A nanobody against a transcriptional regulator

The surface covered by the nanobody was built around a strand of the target, a transcriptional regulator, together with nearby loops and helices. It offered aromatic and aliphatic side chains, scattered charges, and backbone groups available for hydrogen bonding.

Target sequence: MTKDRKQALLQLLKEAPKALNGQSLAEHFHVTRQVIVQDIAILRADGAPILSTNRGYIYKQIDTNPYVHKLFKVKHEVEEIGQELLAIVDNGGHVQNTLIDHPVYGEIETLLKLSCRRDVQHFLEQVEHSDFRPLSELTDGIHYHLVEAETQQDLHYIEEALDQLGYLVKD

Starting nanobody sequence: QVQLVESGGGLVQPGGSLRLSCAASRSLSGFAAYGWYRQAPGKERESVASHQVGRSDKYADSVKGRFTISRDNAKNTVYLQMNSLKPEDTAVYYCTTIDQYLPYESWGQGTQVTVSS

Predicted structure:
């Protein structure tokens, strides 16, 4: 019973979008508020990252991804997509997606996940022999890439490379 | 890379019904979006009905309540049920898709729908 309650409490806090107050938790589990306080103390002692706030208890989500991210706004001709993508990956970037503001659907995301020259080459082969319409033609070549890299300096090199090619859109 | 084949068009009287089909050459789960456009003579193409993964279906105001987009994932087919047809619905109807992993959209060859007495 007690073991099951503490695990259920932990899971409830992990899934909650906002702080849960101790009285509401006590009512949910049919225990006293003091029992909830003791359960939280035990969970904290076991390493759970639970914060006490004036509105109740909250589970602190820890982002363990060590990479940094930047959303680059770019514009170029369809024929230049290879040169763009190579500039990103050759400077240590990982292209996660393409985002475009589609005139009918609004924001459309496609998942590229390109990390090296080989990935870029495979992507270009897939599109080379198609009658398909690139989405960027709908927005005069404007689109976005979410780029992941190990360091902020890598993102800076990527930004400089895109700017030197004339592809970077500066707001 | 994806082929889209529309069928089910034809001549119908006002007030009638038609169901358009769009057979895709691959699984519908590989698309971020799909839908139907139409183009009447002398007019620009317009979106008629569309589905985007994770969002409610959308319809042009002129067809709302009369047209329904649907799908059969087992057959890789998208449908457009058209009820209470009007002469203004006369157009070539196109099926379109947007790939989930490639930043491009695909179009079928179109199917003619004619609504007249």
């Amino acid at each position: 019973m007690t073991k099951d309650r503490k695990q259920a409490l932990l899971q409830l806090l992990k899934e909650a979008p906002k702080a849960l107050n101790g009285q509401s938790l006590a009512e949910h589990f049919h225990v006293t508020r003091q029992v909830i306080v003791q359960d939280i103390a035990i969970l904290r002692a076991d390493g759970a990252p639970i914060l006490s706030t004036n509105r109740g208890y909250i589970y602190k989500q820890i982002d363990t991804n060590p990479y940094v991210h930047k959303l680059f706004k770019v514009k170029h001709e369809v024929e230049e997509i290879g040169q763009e993508l190579l500039a990103i990956v050759d400077n240590g970037g990982h292209v996660q997606n393409t985002l475009i503001d589609h005139p009918v659907y609004g924001e459309i995301e496609t998942l590229l996940k390109l990390s090296c020259r080989r990935d870029v080459q495979h992507f270009l082969e897939q599109v080379e022999h198609s009658d398909f319409r690139p989405l960027s033609e709908l927005t005069d070549g404007i689109h976005y890439h979410l780029v992941e890299a190990e360091t902020q300096q890598d993102l800076h090199y990527i930004e400089e490379a895109l700017d030197q090619l004339g592809y970077l859109v500066k707001d | 890379q994806v082929q889209l084949v529309e069928s089910g068009g034809g001549l119908v009287q006002p007030g009638g019904s038609l169901r358009l089909s769009c057979a895709a050459s691959r699984s519908l789960s590989g698309f971020a979006a799909y839908g139907w456009y139409r183009q009447a003579p002398g007019k620009e193409r317009e979106s008629v009905a569309s589905h985007q993964v994770g969002r409610s279906d959308k319809y042009a105001d002129s067809v709302k309540g009369r047209f329904t987009i649907s799908r059969d994932n087992a057959k890789n087919t998208v449908y457009l049920q058209m009820n209470s047809l009007k002469p203004e619905d006369t157009a070539v109807y196109y099926c379109t898709t947007i790939d989930q992993y490639l930043p491009y959209e695909s179009w079928g060859q179109g199917t003619q729908v004619t609504v007249s007495s």

Residues are numbered sequentially along each chain, not by an antibody convention. All structures and binding changes described here were computed, and none was measured.

At the outset, the binder's CDR1 and CDR2 met the target around Y105, while CDR3 reached from there to the target's L111, F123 and the stretch from F132 to L135. Each variant was made from, and compared with, the best design so far, called the template.

The first variant combined Q52V and E105F, and it ranked far lower than the starting design. Q52 in CDR2 had rested on the target's Y105 and I108 and hydrogen-bonded to the backbone of E107. E105 in CDR3 had touched the target's L135 and paired its backbone with that of R133. Valine cannot make a side-chain hydrogen bond, but the variant yielded no reliable pose, and the loss could not be assigned to either mutation.

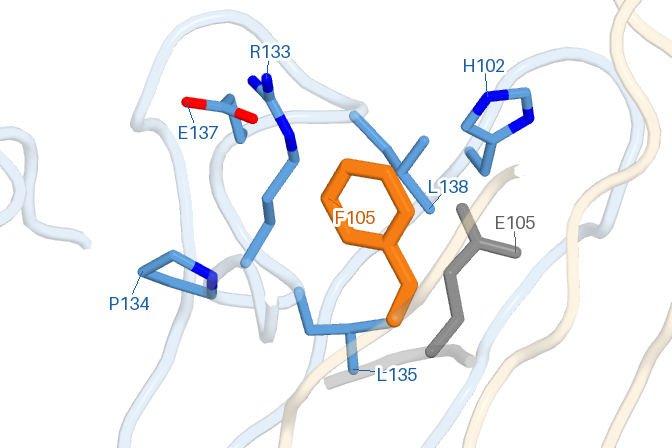
E105F beside the target's R133, P134 and L135, with the old side chain gray, the new one orange and target residues blue. The close-ups each come from a single predicted structure, whose polar contacts are dashed; the text follows the consensus of the predictions, so the two can differ.

With S50G in CDR2, computed binding went up. Serine had lain against the target's Y105, which glycine only grazed. However, the backbone of binder Y34 now hydrogen-bonded to that tyrosine and binder K58 came against it, although binder Y37 lost contact with the target's V104. Removing the side chain probably gave the ring room to settle among its other partners. This variant became the template.

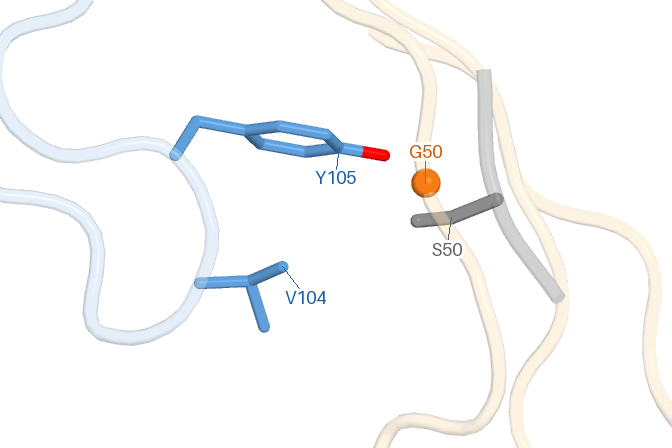
S50G beside the target's V104 and Y105.

The pair A33V and L102R was predicted to be damaging. V33 in CDR1 kept alanine's contact with the target's Y105 and added I108, but binder Y34 lost its hydrogen bond to Y105 and binder Q52 lost its packing against both residues, which suggested crowding. In CDR3, L102 had covered the target's F123, Q126 and F132, whereas arginine only hydrogen-bonded to Q126.

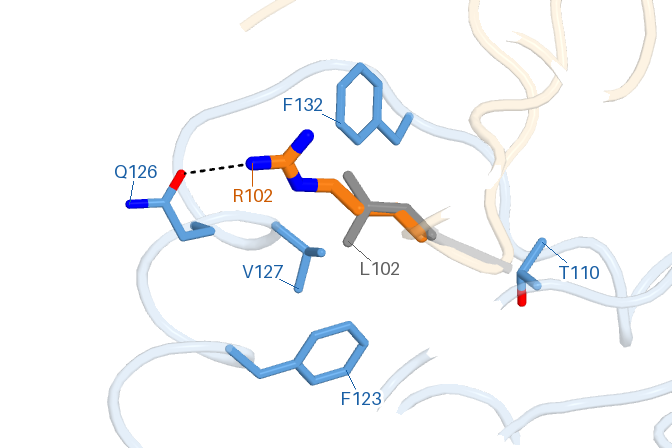
L102R near the target's F123, Q126 and F132.

When L102R was combined with Q100R, computed binding was essentially unchanged. R102 again exchanged packing for a hydrogen bond to the target's Q126. R100 preserved glutamine's bond to the target's L111, which ran between backbones and needed no particular side chain. This pointed to A33V as the costly part of the previous variant, unless Q100R was masking a penalty. The template was retained.

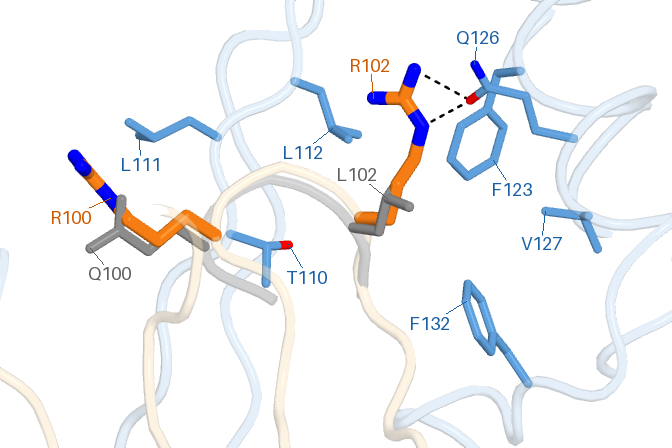
L102R and Q100R near the target's L111, F123 and Q126.

A variant carrying K58W and S106Y ranked lower. K58 had lain along the target's V104 and Y105, but tryptophan touched only V104. Y106 contacted the target's F132, as serine had. Meanwhile the binder's framework residues Q1 and S47 lost their contacts with F132 and V104, respectively. The large rings may have displaced their neighbors, though their separate effects were unknown.

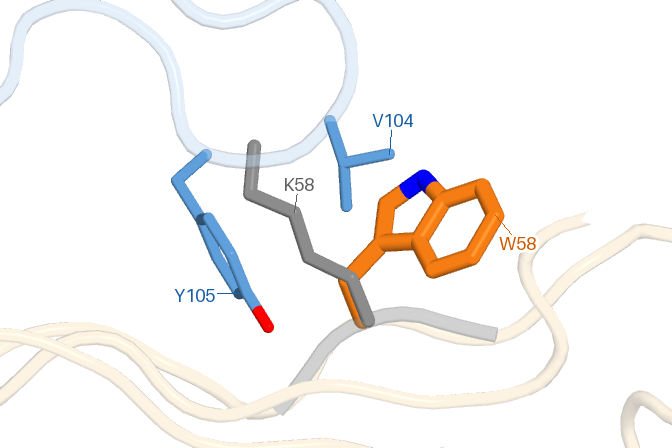
K58W beside the target's V104 and Y105.

On its own, E105F was computed to be unfavorable. Phenylalanine kept the backbone bond to the target's R133 and added packing against R133, P134, E137 and L138, while binder Y37 reached the target's H102 and L138. Around the target's Y105, however, binder Y34 lost its hydrogen bond and binder Q52 traded packing for a bond to the tyrosine's backbone. Binder Q1 also left the target's F132. The added contacts apparently did not repay these disturbances.

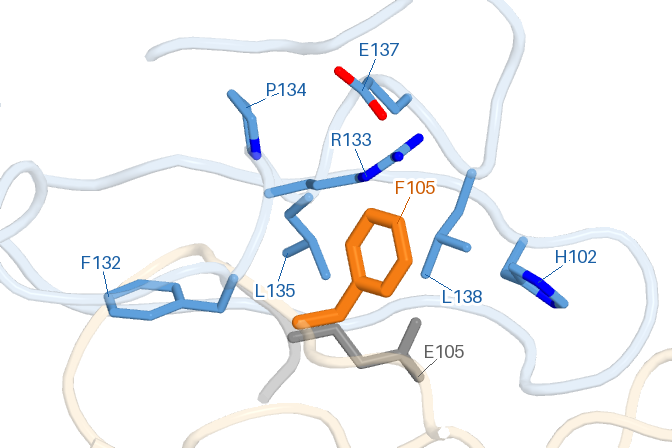
E105F among the target's R133, P134, E137 and L138.

Computed binding went down sharply with P103G. This CDR3 proline had sat against the target's T98 and F123 and made a backbone hydrogen bond with L135. Glycine kept none of these and merely brushed the target's I100, and packing by binder Q52, K58 and Y104 diminished too. Proline both supplies a nonpolar surface and restrains a loop, and either role may have been missed.

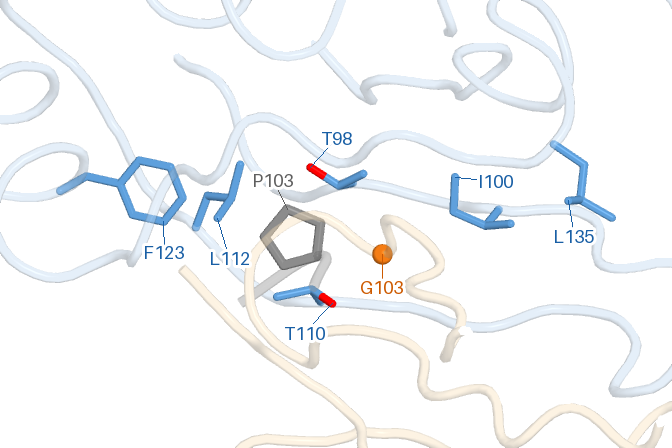
P103G near the target's T98, I100, F123 and L135.

A33S was predicted to be severely damaging. The alanine methyl group had touched the target's Y105, and with serine no dependable pose emerged. One possible reading was that a hydroxyl is costly to bury beside this ring. Together with the valine variant, the result suggested a site suited to something both small and nonpolar.

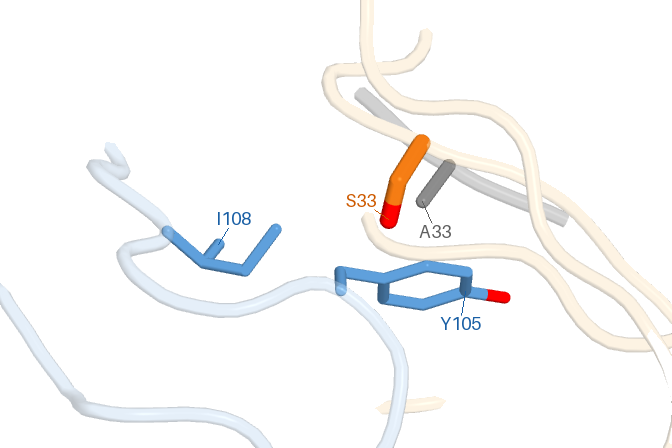
A33S beside the target's Y105 and I108.

G35R, also in CDR1, ranked far lower. Glycine had been only marginally in contact with the target's Y105, and the arginine variant could not be placed on the target with confidence. A long, charged side chain plausibly intruded on space the tyrosine needed.

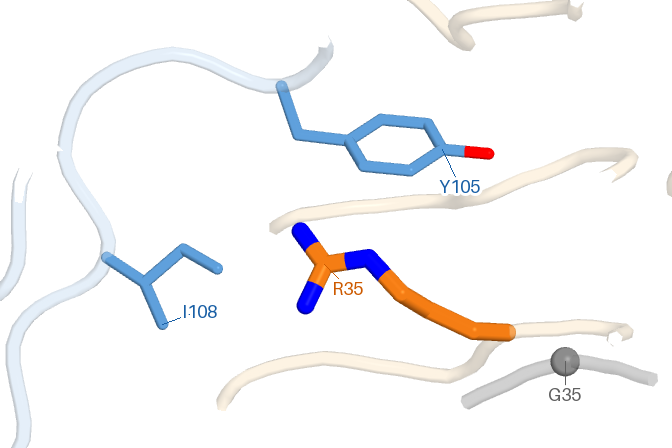
G35R near the target's Y105 and I108.

After H51A in CDR2, computed binding went down. Both histidine and alanine only skimmed the target's Y105. The binder even gained hydrogen bonds from G35 and Q52 to that residue, and a salt bridge from its R55 to the target's E107. The contacts therefore did not explain the decline.

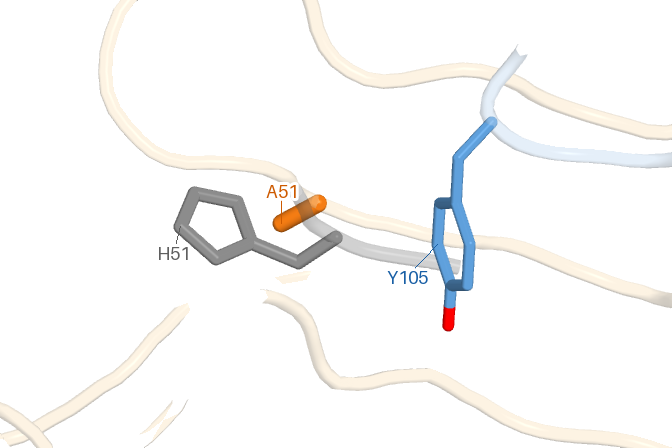
H51A near the target's Y105.

A32L was predicted to be tolerated, without benefit. This CDR1 alanine had no lasting contact with the target, and leucine only grazed the target's I108, E109 and T110. Binder S47, Q52 and K58 lost packing against the target's V104, I108 and Y105, respectively, so the extra reach may have been offset by a shift in pose. The template stayed the same.

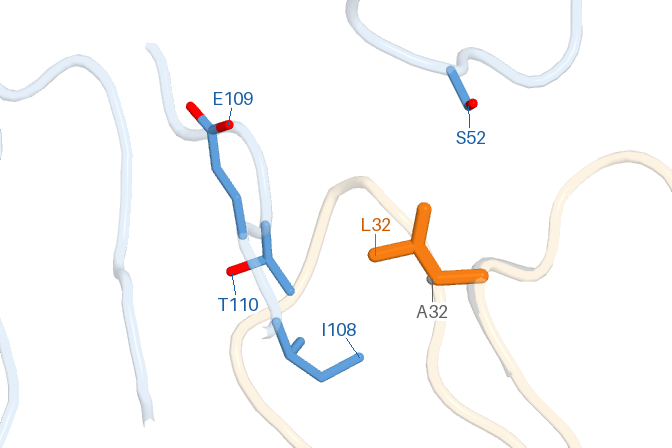
A32L near the target's I108, E109 and T110, with the old binder laid onto the new pose.

Y104R together with S106G left computed binding about level. Arginine covered the same target residues as tyrosine, namely V127, F132, R133 and P134, and added hydrogen bonds to the backbones of V127 and F132. Its long aliphatic stem seemed able to stand in for the ring. G106 nearly lost serine's contact with the target's F132, where binder V2 took over from Q1. Neither mutation was carried forward.

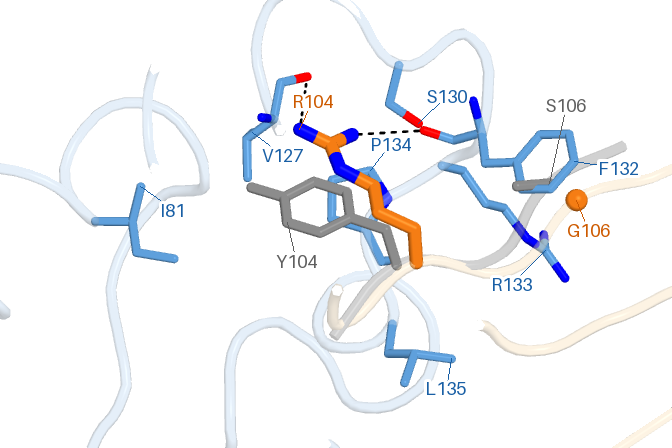
Y104R and S106G near the target's V127, F132, R133 and P134.

The combination of K58I and Q100R ranked higher. Isoleucine gave up lysine's contact with the target's V104 but stayed against Y105, offering the ring an uncharged, nonpolar neighbor. R100 kept the backbone bond to the target's L111. The contacts did not show which mutation was responsible, and both entered the template.

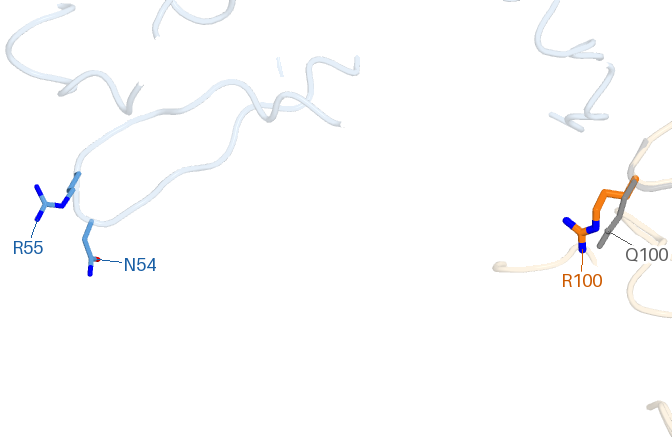
Q100R with the target's N54 and R55.

The reversion G50S was computed to be strongly unfavorable. Serine regained its contact with the target's Y105, but binder I58 lost its own. This supported the earlier inference that even a small side chain at position 50 kept the tyrosine from more useful partners.

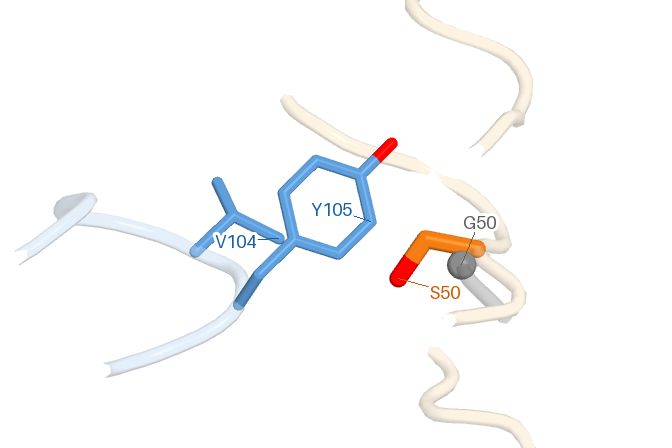
G50S beside the target's V104 and Y105.

With L102H and P103I, computed binding went down steeply. H102 abandoned leucine's packing against the target's F123 and F132, and its backbone bonded to T110 instead. I103 retained proline's contacts and added the target's I81 and L112. Binder Y104, however, came away from the target's V127, R133 and P134. The pair had probably reshaped CDR3 at that neighbor's expense.

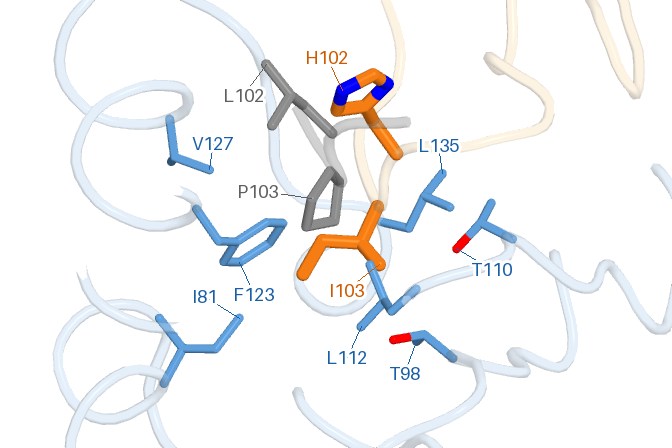
P103I and L102H near the target's I81, T110, L112 and F123.

P103G, made on the current template, ranked lower. Packing against the target's T98 and F123 and the backbone bond with L135 disappeared, leaving faint contacts with T110, F132 and L135. Binder L102 gained the target's Q126, but binder Y104 lost V127, R133 and P134. Every variant lacking this proline had loosened Y104, suggesting that it helped position the next residue.

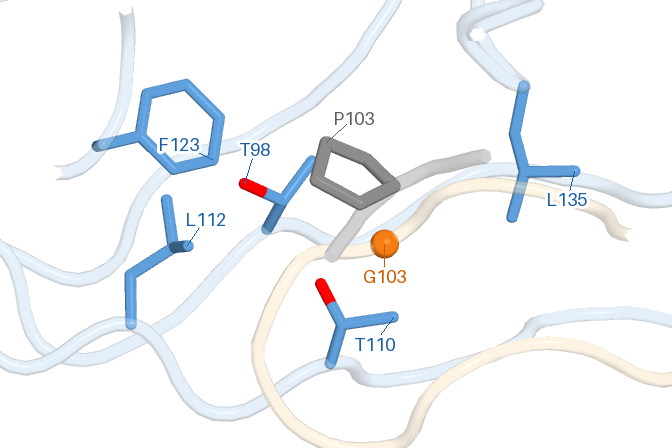
P103G near the target's T98, T110, F123 and L135.

A32V was predicted to be advantageous. Where alanine had only grazed the target's E109, valine nestled against I108, and binder Y104 also gained contact with the target's F123. The short, branched side chain seemed to fit against the strand in a way that the longer leucine had not on an earlier template. This variant became the template.

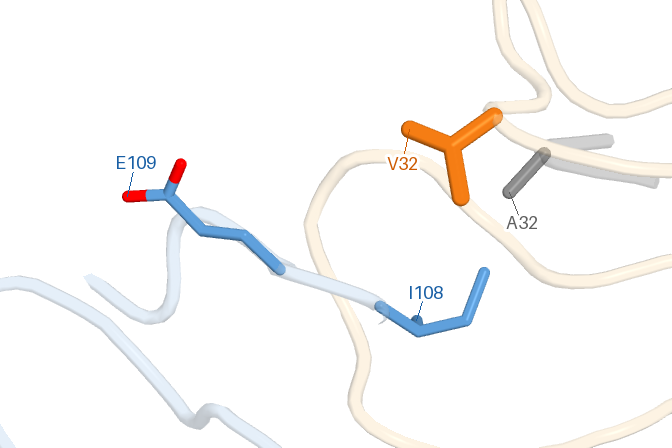
A32V beside the target's I108 and E109.

Computed binding went down with V32S. Serine made only glancing contact with the target's I108 and E109. In CDR3, L102 and P103 gained the target's Q126 and T110, while P103 lost L112 and Y104 lost F123. A small polar group appeared to be a poor substitute for valine's nonpolar surface.

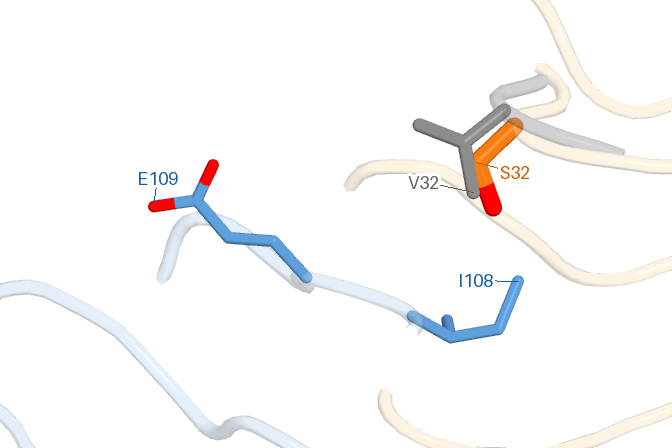
V32S beside the target's I108 and E109.

The best design overall carried A32V, S50G, K58I and Q100R. It ranked far higher than the starting nanobody, and its interface was predicted with confidence.

Final nanobody sequence: QVQLVESGGGLVQPGGSLRLSCAASRSLSGFVAYGWYRQAPGKERESVAGHQVGRSDIYADSVKGRFTISRDNAKNTVYLQMNSLKPEDTAVYYCTTIDRYLPYESWGQGTQVTVSS

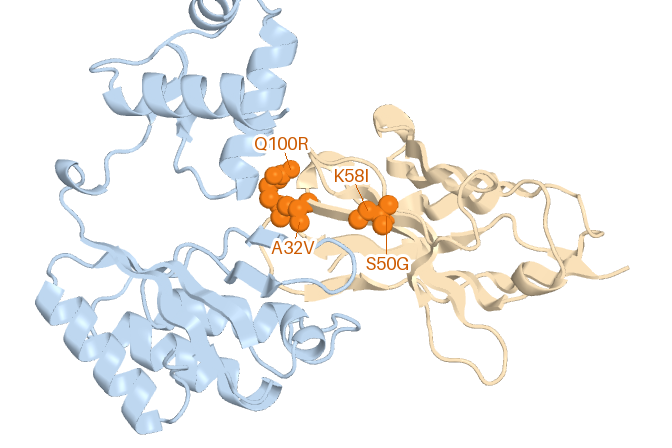
The final complex, with the target pale blue, the binder pale orange and side chains that differ from the start as orange spheres.

Around the target's Y105 and I108, the predictions favored a close but uncrowded fit from the binder: glycine at 35 and 50, alanine at 33, and a compact nonpolar residue such as valine at 32. They also favored keeping H51 and the hydrogen-bonding Q52, while isoleucine at 58 was supported only in company with R100. In CDR3, they favored proline at 103 against the target's T98 and F123, an extended side chain at 104 across V127 and F132 to P134, and intact backbone bonds to L111, R133 and L135. Arginine appeared acceptable at binder positions 100, 102 and 104, though it was tested only in paired mutations. The predictions argued against added bulk or polarity at 33, 35 and 50, against phenylalanine at binder position 105, and against gaining new contacts by unseating those already made.